A binder at this site on the target, a bacterial cytoplasmic protein, has to cover a patch of β-strand side chains that is largely hydrophobic but interrupted by charges. Burying the nonpolar surface is favorable, whereas burying a charge without a partner is costly, and here the two lie close together. Structures and outcomes were all computed rather than measured, so read every binding effect as a prediction.

Target sequence: MRRIVWTFSLLSLAISAALAQDPVKVDPKHYKVEFENAQVRIMRVIRGPHEKSPLHEHPNYIAIYLTDGPGGRKAKTAQWRDAIKHEEENATDKATETVVVELKPTRAPGK

Starting nanobody (VHH) sequence: QVQLQESGGGLVQPGGSLRLSCAASGTTLSILLVGWYRQAPGKERELVASIVIGGLRVYAESVEGRFTISRDNVKNTLYLQMNSLKPEDTAMYYCRDFVDDSWGQGTQVTVSS

Structure prediction before any mutation:
């Protein structure tokens, strides 16, 4: 059982990396798409107190904080974020709300 | 709280132009995220154009190349220049300040031959 779990864990990671890294797919409770076109995706992200988001990834994005949040984040501020693959948690006693503006990469790799 | 008032709608022929204005009062329009939505009869309200902090302008694909969003911070006003109008652009147009979660009352645009 434990040997098989280790083997399937490697396969599960590969599948997760290929298919399920989109926050809207892996965490639909917290991520709601408000708008999308060829250049951007705008999402509203709400987490209740102590709620967690599983591993997901973003391209480069702008985070617009509508509430105070963990890590000293302040309401009515914005932050540039480089592309990242991460888990997240609202480690506070209050709900948080963020607007995420994902910047889609161009199709011209290296050009 | 910001209060928003749209104007500049009206009846126009296909191919025509209109410029919508959204005058803000009470406080300044957010520099973080503001935009225009529209709602046609029987349809959901949809984002048409927005300005994101840093000057990023975002457009729905159906209006790309025809509509231009802009703002004048001195006048505390958001604009939507609409060119090459089509009947499918007929809708009530609303401005929104996303941070204050404020909406205007709307201005009607009707494109009819």

Numbering is sequential along each chain, with no antibody scheme applied. In the starting model, the binder's CDR1 laid Leu32 and Leu33 against target Ile64. In CDR2, Val52 met target Val101, Ile53 met Ala78, Val58 met Phe35 and Val40, and the Tyr59 backbone hydrogen-bonded to Asn37. Framework Leu47 also rested on target Phe35. In CDR3, Arg96 formed a salt bridge with target Glu34 while sitting near the like charge of Arg44, and Val99 lay against Leu66 and Lys76. Both chains have a Val99.

## Round 1: F98W

Given F98W, the binder was predicted to bind the target better than the starting design did. Phe98, in CDR3, had only grazed target Glu34, Arg44 and Leu66, whereas tryptophan packed against target Glu34, Ile42 and Val99. The larger indole probably reached surface that a phenyl ring could not, and its NH suits a spot where a carboxylate adjoins hydrophobic residues. This variant became the current lead.

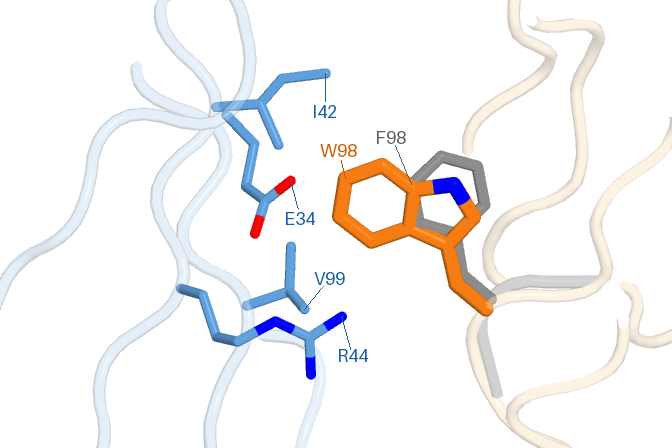
F98W, with the old side chain in gray, the new one in orange, and target Glu34, Ile42, Arg44 and Val99 in blue. These views use one predicted model apiece and draw its polar contacts as dashes; some don't hold up in repeat predictions, and the text doesn't count them.

## Round 2: L32Q

Following L32Q, the target was expected to be bound less well than by the current lead. Leu32, in CDR1, had spanned target Ile64, Lys76 and Thr77, but glutamine held only Ile64. Lysine and threonine both offer nonpolar carbons to pack against, and an amide presumably used them less well. Leucine stayed.

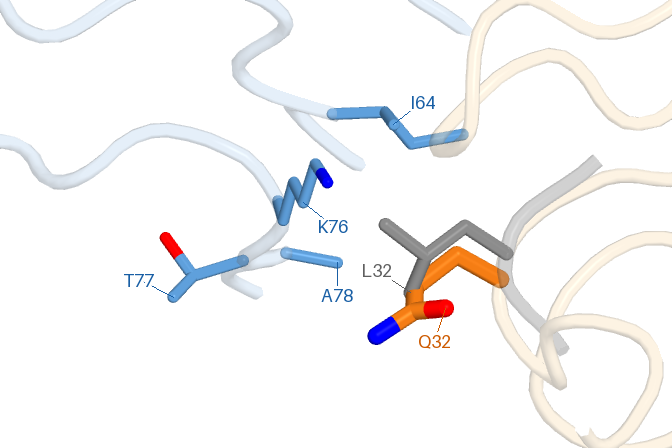
L32Q beside target Ile64, Lys76, Thr77 and Ala78.

## Round 3: W98Y

The model suggested that W98Y left affinity lower than before. Tyrosine gave up the packing on target Glu34, Ile42 and Val99 and merely brushed Glu34, Arg44 and Leu66, just as phenylalanine had. A single ring, even with a hydroxyl, seemed unable to fill the indole's place, and Trp98 was kept.

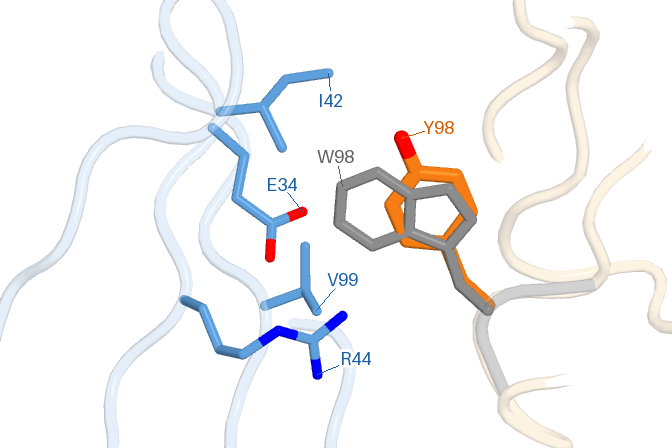
W98Y among target Glu34, Ile42, Arg44 and Val99.

## Round 4: Y59D

Next to the current lead, the Y59D variant was predicted to bind far worse. The backbone hydrogen bond from this CDR2 position to target Asn37 survived, and binder Glu61 even gained contact with Asn37, so the contacts did not explain the loss. The tyrosine ring may support the binder's own structure, or the added charge may be unwelcome. The mutation was dropped.

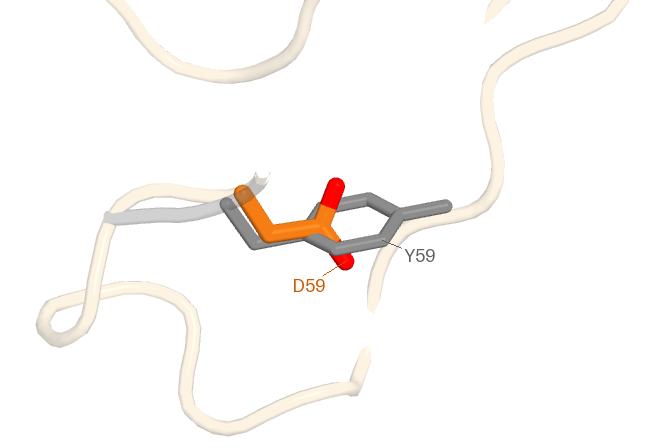
Y59D, with no target residue close enough to be drawn.

## Round 5: V52I

With V52I, the binder would likely bind about as well as before. In the current lead, CDR2 Val52 sat at the edge of contact with target Ile62, Ile64 and Val101, while isoleucine packed on Val101. There was evidently room for an extra carbon but little reward for it, so valine remained.

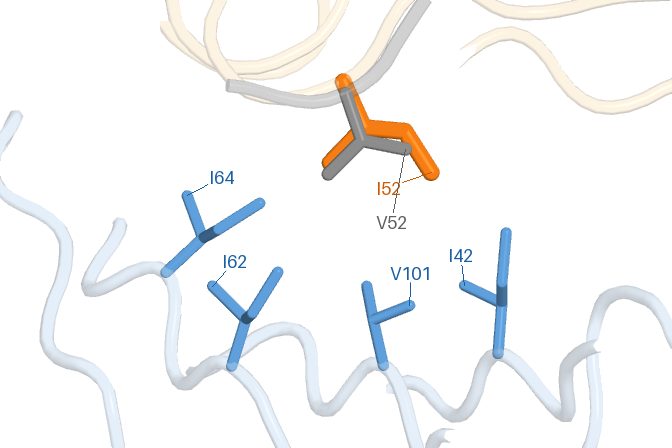
V52I near target Ile42, Ile62, Ile64 and Val101.

## Round 6: L33A

After L33A, predicted binding fell far below that of the current lead. Leu33 in CDR1 had rested on target Ile64, and with alanine the complex could no longer be modeled confidently. A lone methyl probably left too much of this hydrophobic surface uncovered, and the mutation was discarded.

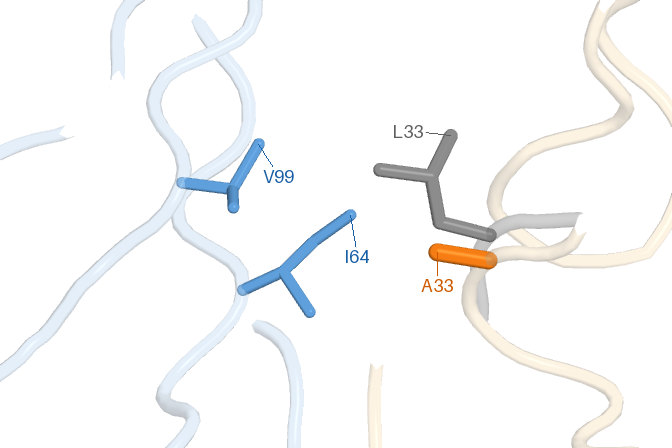
L33A opposite target Ile64 and Val99.

## Round 7: I53V

The model suggested that I53V raised affinity. Ile53 in CDR2 had packed on target Ala78, whereas valine made only glancing contact with Ile62 and Ala78. Lighter contact does not itself explain a gain, though the shorter side chain may have let the surrounding loops settle more comfortably. The current lead became F98W/I53V.

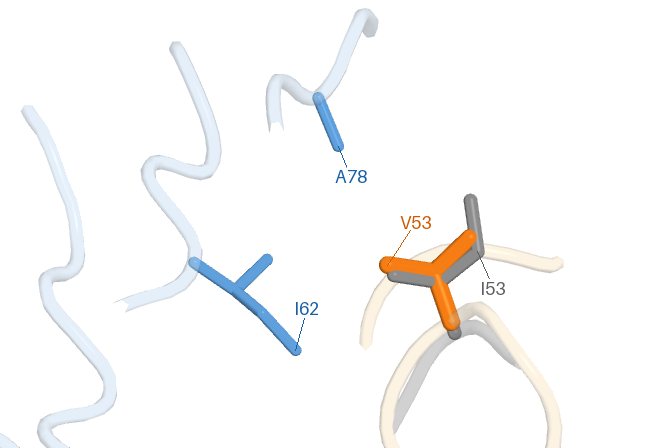
I53V next to target Ile62 and Ala78.

## Round 8: W98I

Against the current lead, W98I was computed to weaken binding. In place of the indole's packing on target Glu34, Ile42 and Val99, isoleucine just skimmed Arg44, Leu66 and Val99. The salt bridge from binder Arg96 to target Glu34 also disappeared, hinting that residue 98 influences how the neighboring arginine sits. Hydrophobicity alone appeared insufficient, and tryptophan stayed.

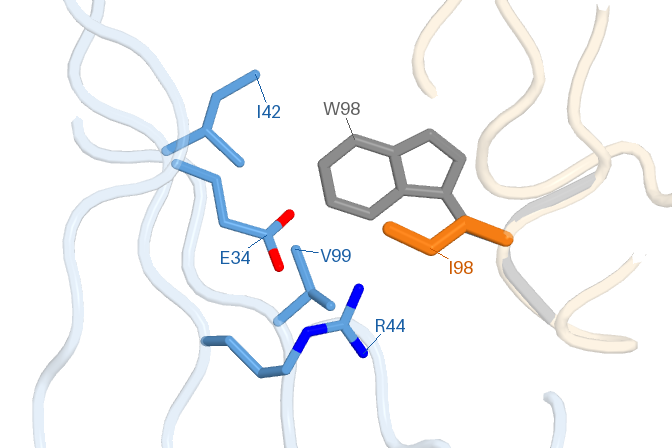
W98I among target Glu34, Ile42, Arg44 and Val99.

## Round 9: V58W

A binder carrying V58W was expected to bind far worse. Val58 in CDR2 had fitted against target Phe35 and Val40, but the tryptophan variant had no reliable placement on the target. Although that surface is hydrophobic, an indole was probably too bulky for the space available. Valine was retained.

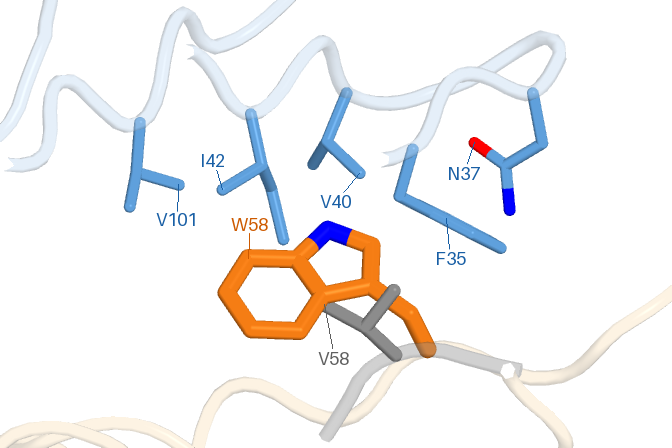
V58W facing target Phe35, Asn37, Val40, Ile42 and Val101.

## Round 10: V99K

Following V99K, the target was predicted to be bound much more weakly than by the current lead. The binder's Val99, in CDR3, had packed on target Lys76, and the variant yielded no trustworthy bound structure. Replacing a compact nonpolar contact with a second positive charge plausibly brought repulsion as well as lost packing. The mutation went no further.

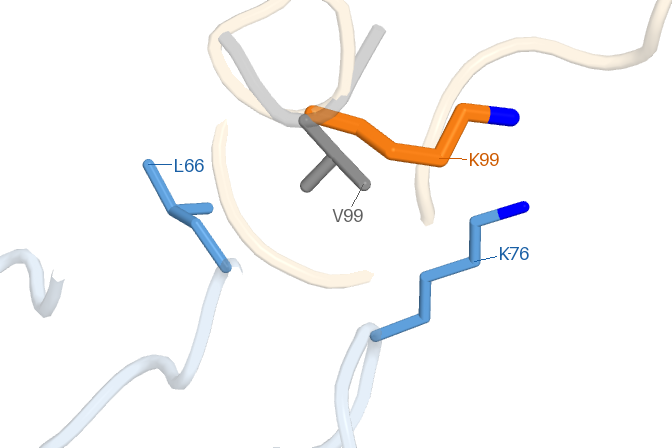
Binder mutation V99K beside target Leu66 and Lys76.

## Round 11: W98K

The model suggested that W98K left affinity far lower. With the indole gone from target Glu34, Ile42 and Val99, the binding mode became uncertain. Lysine could in principle pair with Glu34, but it lacks a broad packing face and would add positive charge near target Arg44 and binder Arg96. Trp98 remained.

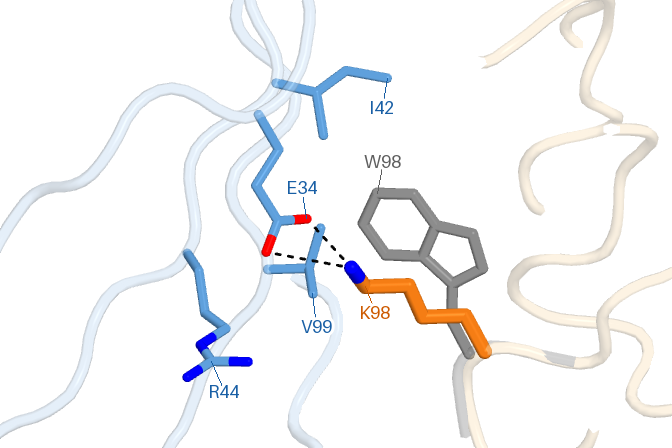
W98K among target Glu34, Ile42, Arg44 and Val99.

## Round 12: L32D

Compared with the current lead, the L32D variant was a much poorer predicted binder. Leucine's contacts with target Ile64, Lys76 and Thr77 gave way to a complex that could not be placed with confidence. Any attraction to Lys76 was presumably outweighed by lost packing and the cost of stripping water from a carboxylate beside Ile64. It was set aside.

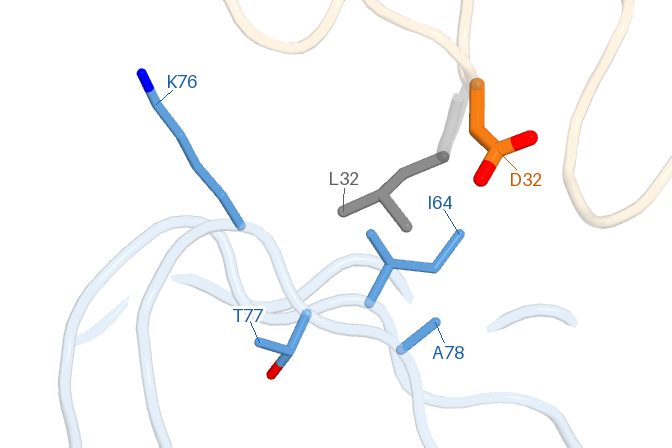
L32D beside target Ile64, Lys76, Thr77 and Ala78.

## Round 13: L33I

Given L33I, the binder would likely bind the target better. In the current lead, Leu33 touched target Ile64 and Val99, while isoleucine packed on Ile64 alone, so added contact was not the explanation. The isomers have nearly the same volume, and β-branching may have suited the local backbone or the fit against Ile64. The current lead became F98W/I53V/L33I.

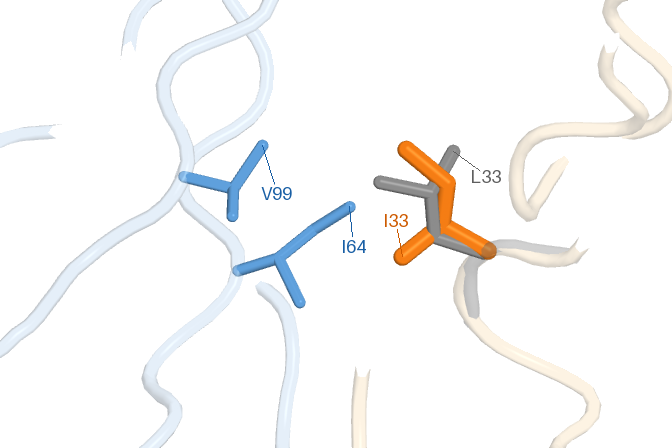
L33I opposite target Ile64 and Val99.

## Round 14: L32P

After L32P, the target was expected to be held far less tightly than by the current lead. Proline kept contact with target Ile64 but lost Lys76 and Thr77. Its ring has little reach and restricts the backbone, which may also have disturbed CDR1. Leucine was kept.

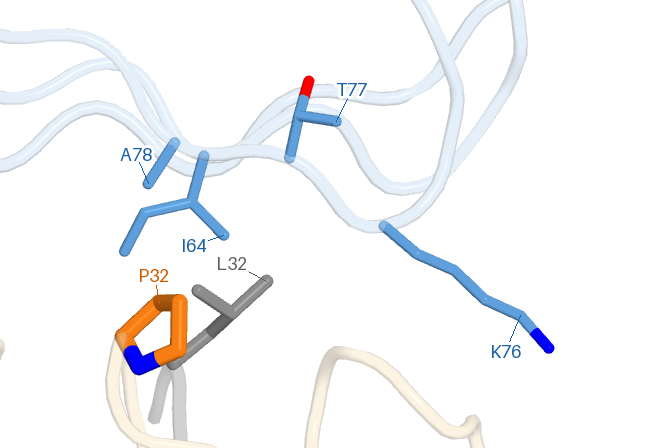
L32P beside target Ile64, Lys76, Thr77 and Ala78.

## Round 15: L32V

The model suggested that L32V lowered affinity sharply. Valine, too, retained only target Ile64 out of leucine's partners. Since it is just as nonpolar in character, the lost Lys76 and Thr77 contacts pointed to length and shape, which might also be why the longer glutamine had suffered less. The current lead was unchanged.

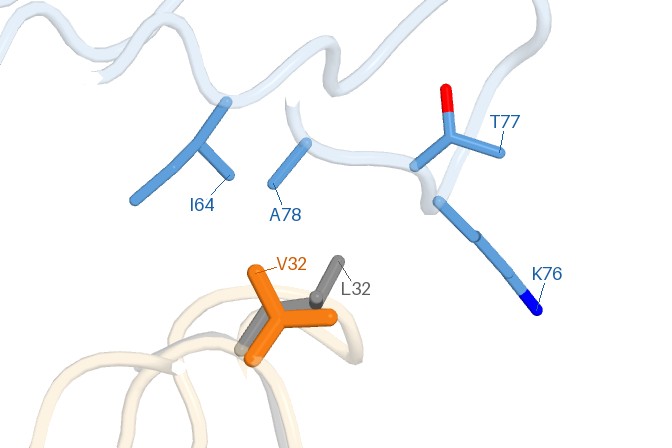
L32V beside target Ile64, Lys76, Thr77 and Ala78.

## Round 16: L32D

Next to the current lead, which now carried Ile33, the L32D variant was again predicted to bind far worse. This time a bound structure emerged, with aspartate only grazing target Ile64, Lys76, Thr77 and Ala78 where leucine had packed against the first three. No salt bridge to Lys76 appeared in compensation, and Leu32 stayed.

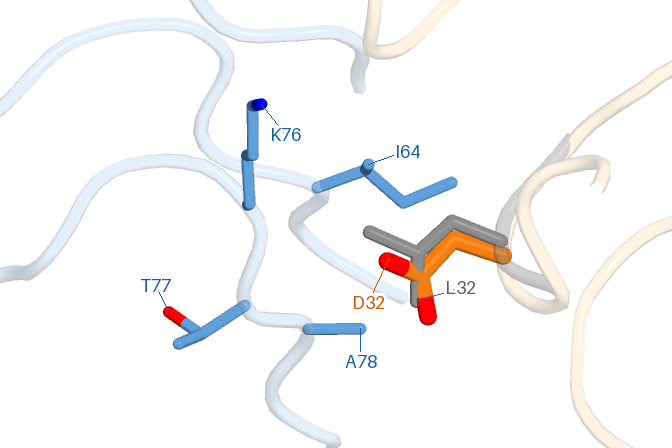
L32D in the Ile33 background, with target Ile64, Lys76, Thr77 and Ala78.

## Round 17: I33M

With I33M, the binder was expected to bind about equally well. Methionine kept isoleucine's contact with target Ile64 and extended to Ile42, though the cost of ordering a flexible side chain may have offset that. Matching isoleucine with an unbranched residue suggested that β-branching was not essential here. Ile33 was retained.

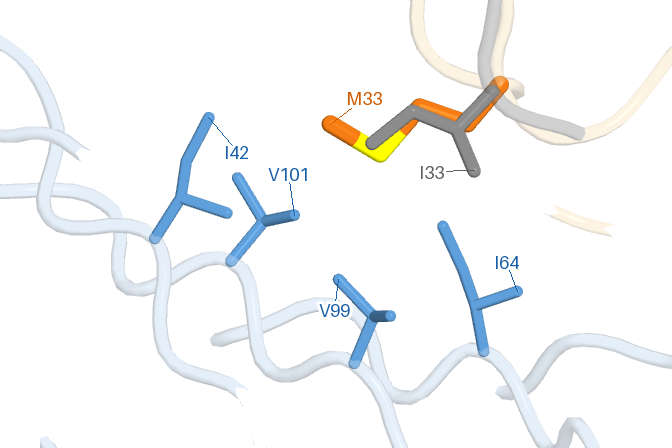
I33M facing target Ile42, Ile64, Val99 and Val101.

## Round 18: V58L

Following V58L, predicted binding was weaker than for the current lead. Valine had packed on target Phe35 and Val40, whereas leucine kept Val40 but traded Phe35 for Ile42. Together with the tryptophan result, this suggested a snug site that accommodates larger side chains poorly. Val58 stayed.

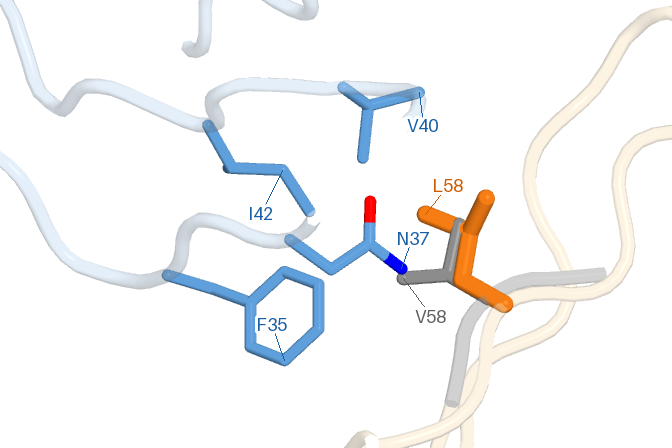
V58L facing target Phe35, Asn37, Val40 and Ile42.

## The overall best design

The best design was L33I/I53V/F98W, predicted to bind far better than the start. Its interface was modeled with confidence, and in that model Trp98 hydrogen-bonded to target Glu34 alongside the salt bridge from binder Arg96.

Final sequence: QVQLQESGGGLVQPGGSLRLSCAASGTTLSILIVGWYRQAPGKERELVASIVVGGLRVYAESVEGRFTISRDNVKNTLYLQMNSLKPEDTAMYYCRDWVDDSWGQGTQVTVSS

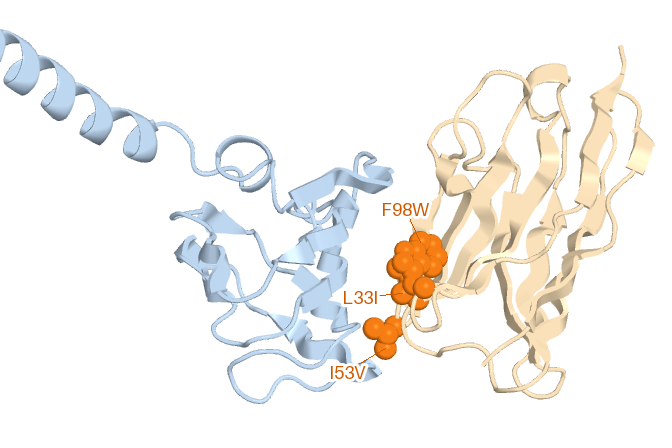
The final complex, with the target in pale blue, the binder in pale orange, and the side chains that differ from the start as orange spheres.

## What this target wants

The predictions favor hydrophobic side chains closely matched in size and shape to each patch. In the binder's CDR1, they favor leucine at 32 to span target Ile64, Lys76 and Thr77, and isoleucine or methionine at 33 to cover Ile64. In CDR2, they favor compact valine at 58 against target Phe35 and Val40, valine over isoleucine at 53, and either at 52. Tyr59 is best kept, even though its contact with target Asn37 is through the backbone.

In CDR3, they favor tryptophan at 98, offering a broad face and a hydrogen-bond donor beside target Glu34, and valine at 99 against target Lys76. Binder Arg96 and Leu47 held their contacts with target Glu34 and Phe35 in the final model, but neither was mutated, so their contribution is untested.

The predictions disfavor short or polar residues at binder position 32, alanine at 33, added bulk at 58, and smaller substitutes for the indole at 98. Every charge introduced, whether aspartate at 32 or 59 or lysine at 98 or 99, brought a large predicted loss, even where the target offered an opposite charge nearby.